The starting design was an 83-residue, three-helix minibinder that lay with its second helix across the target, a beta-ketoacyl synthase-like N-terminal domain-containing protein from Pseudoalteromonas.

Target sequence: MLKPVYLFQGETLLAQNTSLESLLTHKGRLMSTPFESADLINHSIFISTLADENLKDVGAERMVRKTSERQARWLIASGVRTWRTYFNEPQNKAGLFIGLGTVDCDEEDNPELVQEPTAECLATAMLEERRPLVCLALLNSSATSHIAQLAGITGENMSFSPLLSAGLNALCEGYFAIAEGRLKHALCGGGSQKITPWSLLAYESIWANQDNYWLSEAASFFIASDEPRLNQHAAIGVMRQAYRARLQNNAHALTEQVNRITGSPLIENQHVVKVILVGANLEQQDITLHALGDELKSRAVVLDSYVGNTMAAATAIACNSALSYLHDAEQGFVIVIAFGDHAEFGMFLIEANND

Starting design: GQEELLARAEELKKAYEEKIEEMIAEKGGSGPNSIDYVNAQLVFLVVLLIVLKLRKKKKNNEELSDEEKEKLAAVLDEAAKEL

Here is the predicted structure of the unmutated complex.
């Protein structure tokens, strides 16, 4: 039997220090700009970028800064600030479930390439002998280790990489760790890949399928717990169901999954406040919105239209958005429909916490 | 030539995309921290740098020296062995 999983809102980092709540309230849109240094990208790409985090407020020591790069620092900032809202002491029944970006290389990651990043310089640094601290900074798991250490999270942790699928998988595993009773608390979230010529080229096949594709740097975390209150804060929501599937990449399979949601006895005769779609391409949006039917479609929020594709942060941003809607409504459900990069489908039913 | 070198780099880019996707799928997304995964990602980044450099040269109608071409070819040879 699965335990109830209580949800506590965390910090979301968005371009221009934009408030997620403000975007949702005003139905706003992050500012985006063309990616101008991508002479080598054959498609129009629009981007929204995050400022760097200096980590002073989270107490990061010199070694943490030397073994974390820009996207890791976003994760550390968002994750540790989220955790410290609810916990002041180490927790041995707590875990960390995090979606990460991939390994990347730019001037910050390998300063020897500053003069002119050439294949020679990189090959020498990477294939002959590597400085140990640079290797640690390039490891995807550095952010996970730093968050766990700074927050005092000593239980299970899991890292996923990359992109939309990473954030989706992290949330699912964090939910089940609590629901199955393995942990009492989970810090769940993710952060985007930093947007560089490298990352755009590495995943060219994903973004080059649409003109004017919009990518956004972001980080977002929330807390899942088997307790309805943490540090005097009441949970805003209860995750009643988490479901994950890999579709065979056809419209019929997606329609069937959406029909299972709309026919669920968990939401029968219940008020659905919002249906949040995140990570969906235009075709998936169209199929999903059509399958929802008129009433649920009228309550749909295509989160990507507000924030762009936030990669591994996307599912956590959707969950924090759900909590904002439920806080205002005080009862009812939000349905989150999250997509991964390779025909992954996720659904999360989140009910307002009235107790 | 330089065109051939770019074509080789583009082919390796696709091969590494596939290799990395397979590694992620094999681990169910929970193993991005394996040594083999990190090494594959690092070689992928090297190949991407070469692709960027060669695409820029082609766009600007610039040609690398014979020495530079030989060094890039050697790096691509090493990346192919790691595949």

Along helix 2, binder Phe44, Leu45, Leu48, Leu49, Val51 and Leu52 covered a hydrophobic patch around target Trp198, Leu201 and Ala202. Farther along, binder Arg55 and Lys59 formed salt bridges with target Glu204 and Asp39, respectively. Helix 1 and the following loop reached target Phe160, Ser161 and Pro162. All structures and outcomes described here were computed, not measured.

Binding with Gly29Pro, the first replacement, was predicted to hold. This loop glycine had only grazed the target strand from Ser159 to Ser161, whereas proline rested against its Phe160. The closer contact brought no evident advantage, and the starting design remained the incumbent.

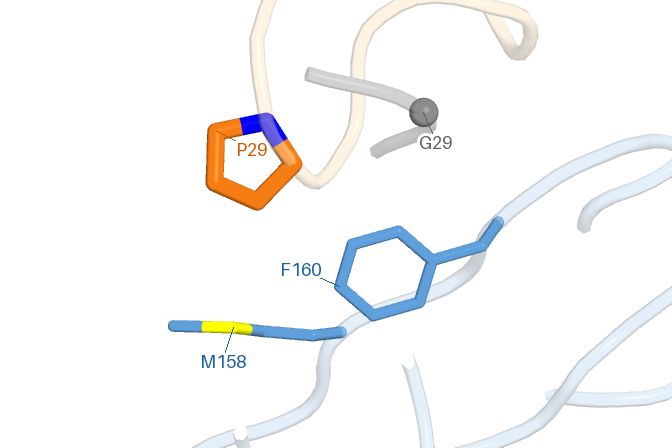
Gly29Pro near target Met158 and Phe160, with the old binder laid onto the new pose, the old residue gray, the new one orange and target residues blue. These views use one predicted model apiece and draw its polar contacts as dashes; a bond that most other predictions lack is treated as absent in the text.

Predicted binding by the Leu45Phe variant resembled that of the incumbent. Leucine had touched target Val103, Cys105 and Trp198, and the larger ring traded Val103 for Asp106, Leu113 and Val114. The site seemed to accept extra bulk without rewarding it, so leucine stayed.

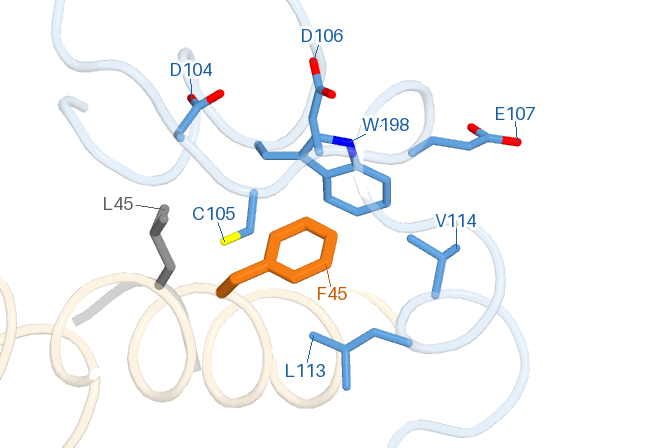
Leu45Phe among target Cys105, Asp106, Leu113, Val114 and Trp198.

With Glu21Phe in helix 1, the binder was expected to bind much as before. Phenylalanine kept the glutamate's contact with target His342 and added Pro162, Tyr203 and Ile206. Why this wider nonpolar contact did not help was unclear, and it was not adopted.

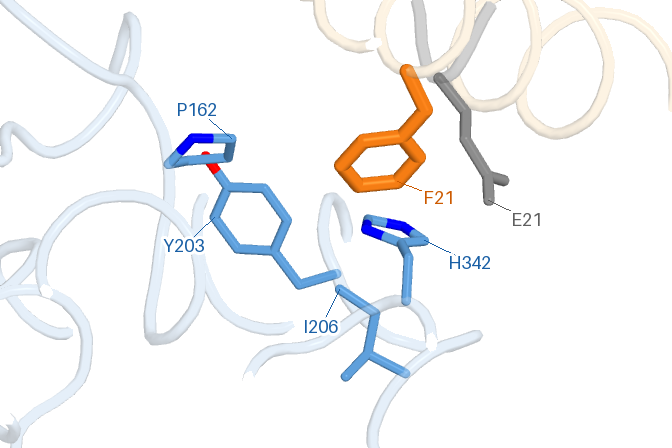
Glu21Phe beside target Pro162, Tyr203, Ile206 and His342.

For Leu49Gly in helix 2, computed binding was higher, and the variant became the incumbent. Leucine had leaned on target Trp198, which glycine scarcely reached, while binder Val75 gained a contact with target Pro117. Removing the side chain may have let helix 3 settle closer.

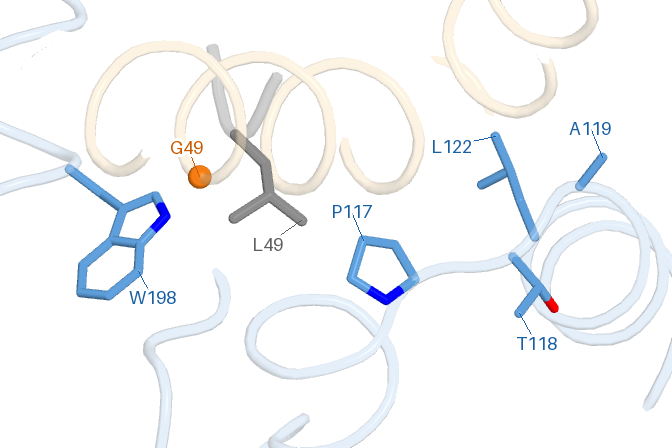
Leu49Gly with target Pro117, Thr118, Ala119, Leu122 and Trp198.

Leu48Ala and Leu72Phe together appeared to impair modelled binding and were dropped. Binder Leu48 had nestled against target Trp198, Leu201 and Ala202, but alanine merely brushed the first two. In helix 3, Phe72 grazed target Pro117 where leucine had had no steady partner, and elsewhere binder Ile24 gained target Pro162. Lost packing at position 48 was a plausible cause, though neither replacement was tested alone.

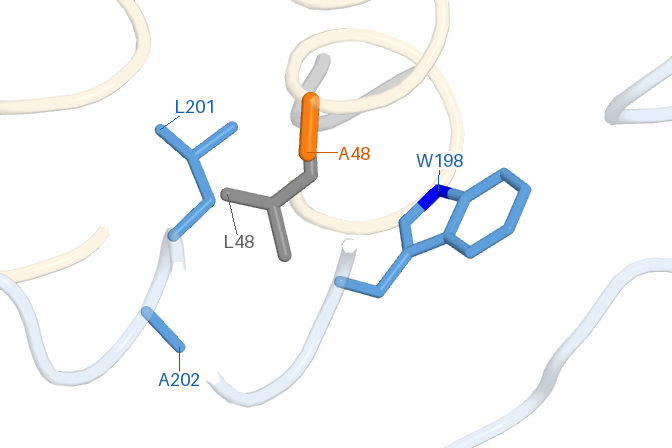
Leu48Ala facing target Trp198, Leu201 and Ala202.

Once Lys59Asn was made, binding was predicted to be poorer. Lysine, late in helix 2, had lain against target Asp39 and paired with its charge, whereas asparagine hydrogen-bonded to its backbone. A neutral bond apparently could not stand in for the salt bridge, and lysine was retained.

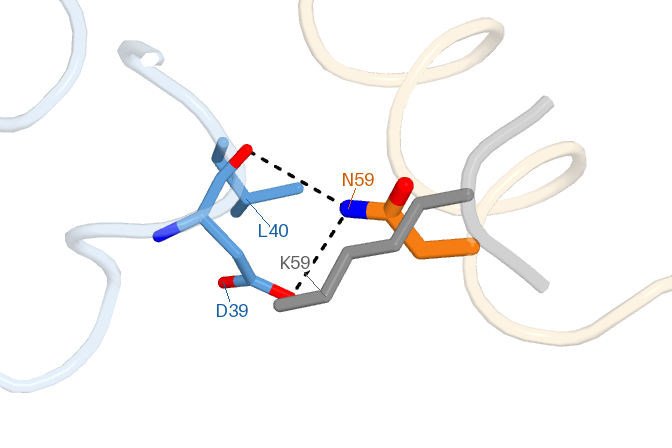
Lys59Asn next to target Asp39 and Leu40.

Binding with Leu48Tyr worsened sharply in the prediction. Leucine had fitted among target Trp198, Leu201 and Ala202, but the variant could not be placed reliably, leaving its contacts unknown. The bulky, hydroxyl-bearing ring may have been a poor match for a leucine-sized site, and it was set aside.

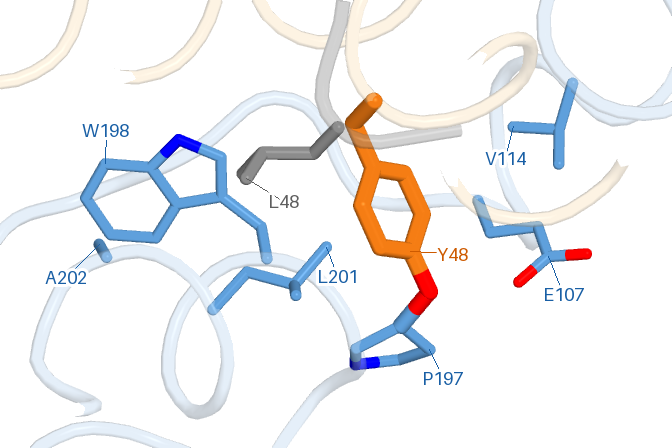
Leu48Tyr with target Pro197, Trp198, Leu201 and Ala202.

Modelled binding by the variant carrying Asn39Met and Ala74Ile was close to the incumbent's. Binder position 39 touched target Met126 either way, and position 74 still only skimmed target Ala119. Binder Val46 took over from Glu78 against target Leu122, while binder Val38 lost target Leu138. These shifts may have balanced out, and neither replacement was kept.

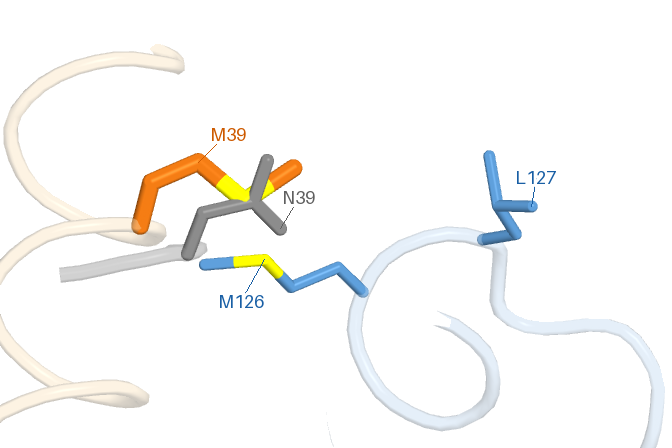
Asn39Met beside target Met126 and Leu127.

With Leu45Lys and Glu82Gln, the binder was expected to bind about as avidly as before. Lysine preserved leucine's contacts with target Cys105 and Trp198, adding Asp104 and a backbone hydrogen bond to Trp198, so its long hydrocarbon stem may have substituted for leucine. Binder position 82 stayed on target Met126, and binder Lys71 gained a salt bridge with target Glu116. The incumbent stood.

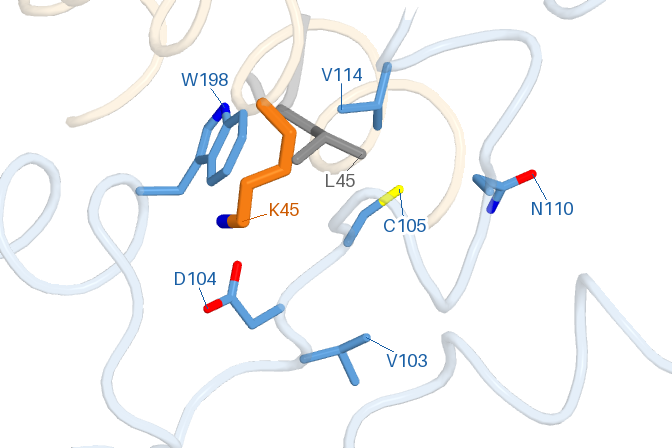
Leu45Lys among target Val103, Asp104, Cys105 and Trp198.

For Arg55Glu, predicted binding was far lower. Arginine had hydrogen-bonded to the backbone of target Leu40 and paired with target Glu204. No trustworthy pose emerged in this round, but reversing the charge presumably removed both interactions and repelled Glu204. Arginine stayed.

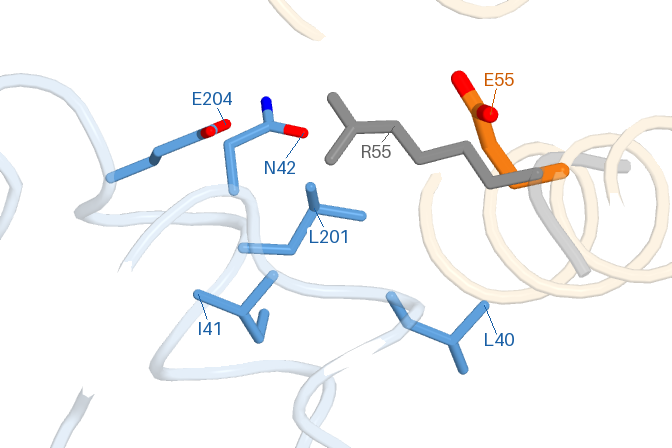
Arg55Glu with target Leu40, Asn42, Leu201 and Glu204.

Leu52Lys appeared to impair computed binding severely and was discarded. Leucine had sat against target Pro197, Trp198 and Leu201, whereas lysine touched target Leu40 and hydrogen-bonded to Ser37. Binder Val51 and Lys59 also lost their packing against target Leu201 and Asp39, respectively. The hydrophobic patch probably could not accommodate a charge here.

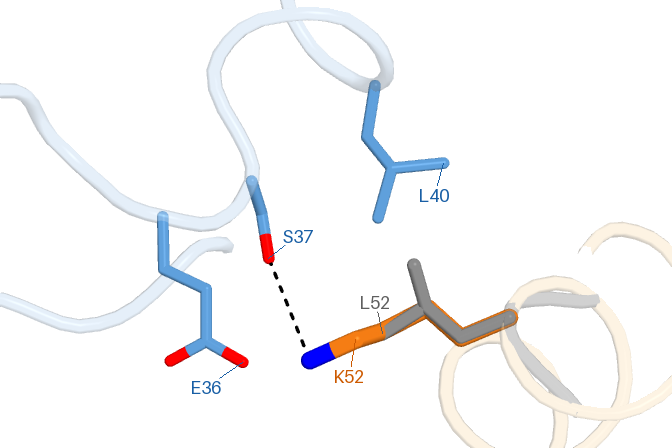
Leu52Lys near target Glu36, Ser37 and Leu40, with the old binder laid onto the new pose.

When Glu82Tyr was made, binding was predicted to be better, and the replacement joined Leu49Gly in the incumbent. Both side chains met target Met126 from the end of helix 3, and binder Leu42 lost target Leu138. The contacts alone did not explain the gain, although an aromatic ring generally suits methionine better than a carboxylate does.

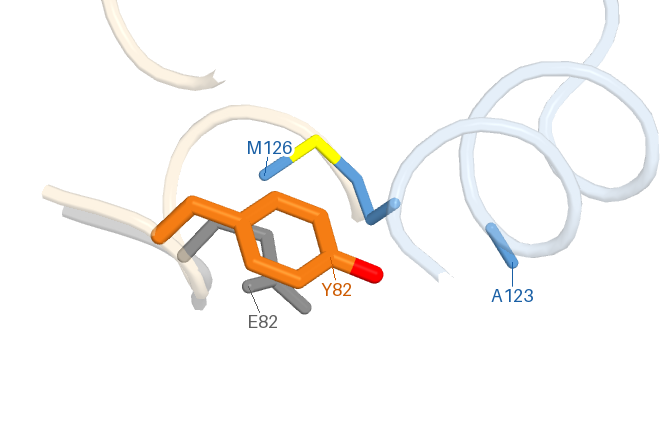
Glu82Tyr beside target Ala123 and Met126.

Binding with Leu48Glu and Leu52Phe was computed to worsen greatly, so both leucines stayed. Glu48 still touched target Trp198 but exchanged packing against Leu201 and Ala202 for a hydrogen bond to the Ala202 backbone. Phe52 kept target Pro197 and Leu201 while swapping Trp198 for Leu40, and binder Lys13 gained a hydrogen bond to the target Leu201 backbone. Burying an acid may have been costly, but the round did not separate that from the added bulk.

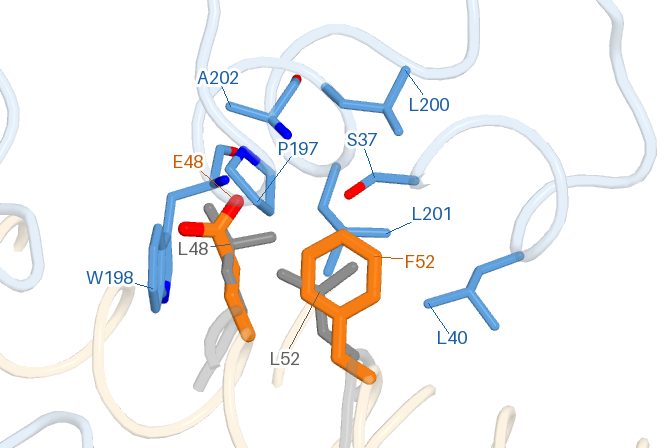
Leu48Glu and Leu52Phe around target Leu40, Pro197, Trp198, Leu201 and Ala202.

Predicted binding by the variant with Glu17Gln and Ser30Lys surpassed that of the incumbent, and both were carried forward. Each original residue had made only glancing contact. Now Gln17 in helix 1 hydrogen-bonded to the backbone of target Ala202, and Lys30 in the loop lay against target Phe160. Binder Ile35 and Leu42 gained target Glu128 and Arg131, respectively, while binder Glu78 lost target Ala123. The amide, the longer lysine chain or both could have been responsible.

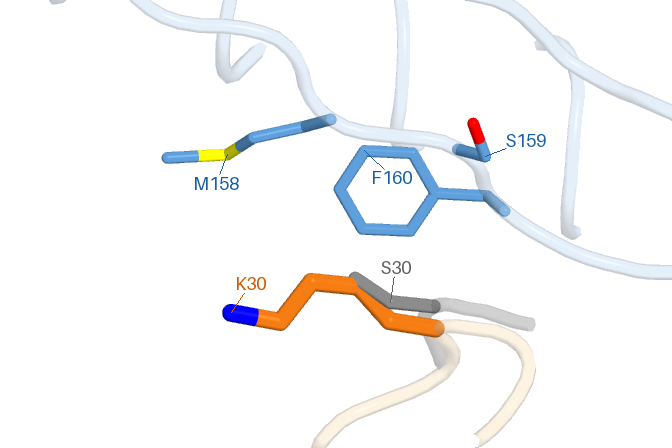
Ser30Lys alongside target Met158, Ser159 and Phe160.

With Arg55Phe, the binder was expected to bind far less avidly, and the incumbent was unchanged. The ring touched target Asp39 but reproduced neither arginine's hydrogen bond to Leu40 nor its salt bridge with Glu204. Binder Lys13 also lost its bridge to that glutamate, and binder Asn39 its hydrogen bond to target Arg131. New packing elsewhere and the separation of binder Glu10 from target Glu204 apparently could not compensate.

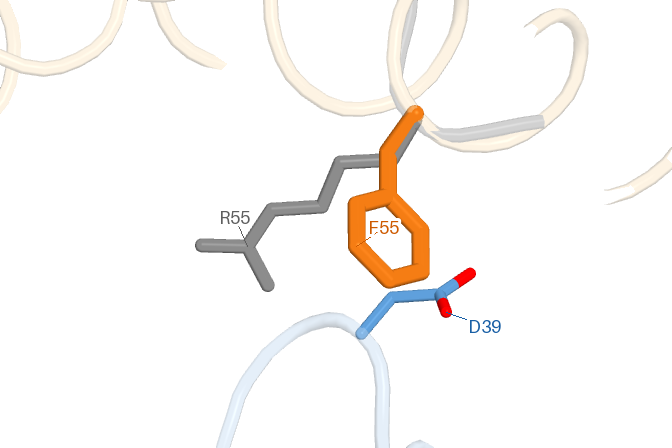
Arg55Phe near target Asp39, with the old binder laid onto the new pose.

For Gly29Leu with Phe44Ser, modelled binding was much lower, and neither was kept. In the incumbent, Gly29 had shared a backbone hydrogen bond with target Ser161, and Phe44 had rested on target Ala202. Neither new residue found a lasting partner. Binder Lys30, Ile35 and Leu42 lost their recently gained contacts, though Glu78 recovered target Ala123. Either a disturbed loop or the missing ring could have caused the decline.

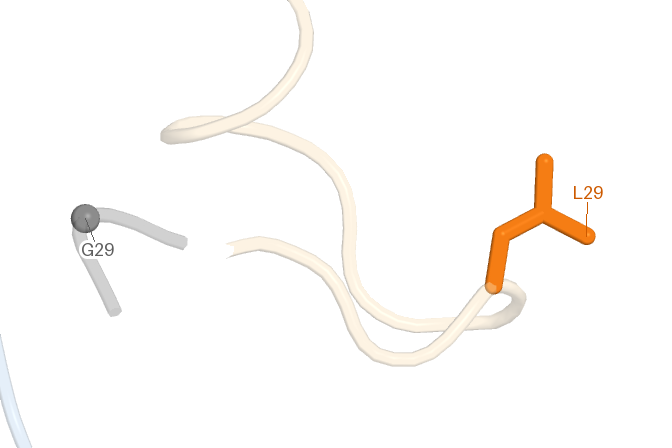
Gly29Leu with the old binder laid onto the new pose and no target residue near enough to draw.

The best design overall combined Glu17Gln, Ser30Lys, Leu49Gly and Glu82Tyr. Its interface was modelled with confidence, and its predicted binding was far better than that of the start.

Final design: GQEELLARAEELKKAYQEKIEEMIAEKGGKGPNSIDYVNAQLVFLVVLGIVLKLRKKKKNNEELSDEEKEKLAAVLDEAAKYL

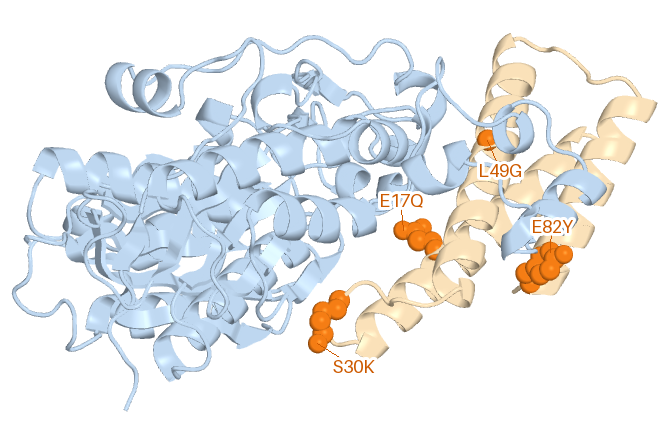
The whole final complex, with the target pale blue, the binder pale orange and side chains that differ from the start shown as orange spheres.

The predictions favored a hydrophobic centre on helix 2, with leucines at binder positions 48 and 52 against target Trp198 and Leu201. Beside it they favored positive charges, with binder Arg55 and Lys13 paired to target Glu204 and binder Lys59 to target Asp39. They also preferred glycine to leucine at position 49, tyrosine at 82 against target Met126, and Gln17 and Lys30 as a pair. Binder positions 21 and 45 tolerated the alternatives tried without benefiting. The changes to avoid were tyrosine at 48, lysine at 52 and loss of the positive charge at 55 or 59. Alanine or glutamate at 48, phenylalanine at 52, leucine at 29 and serine at 44 also warranted caution, although each was judged only alongside another replacement.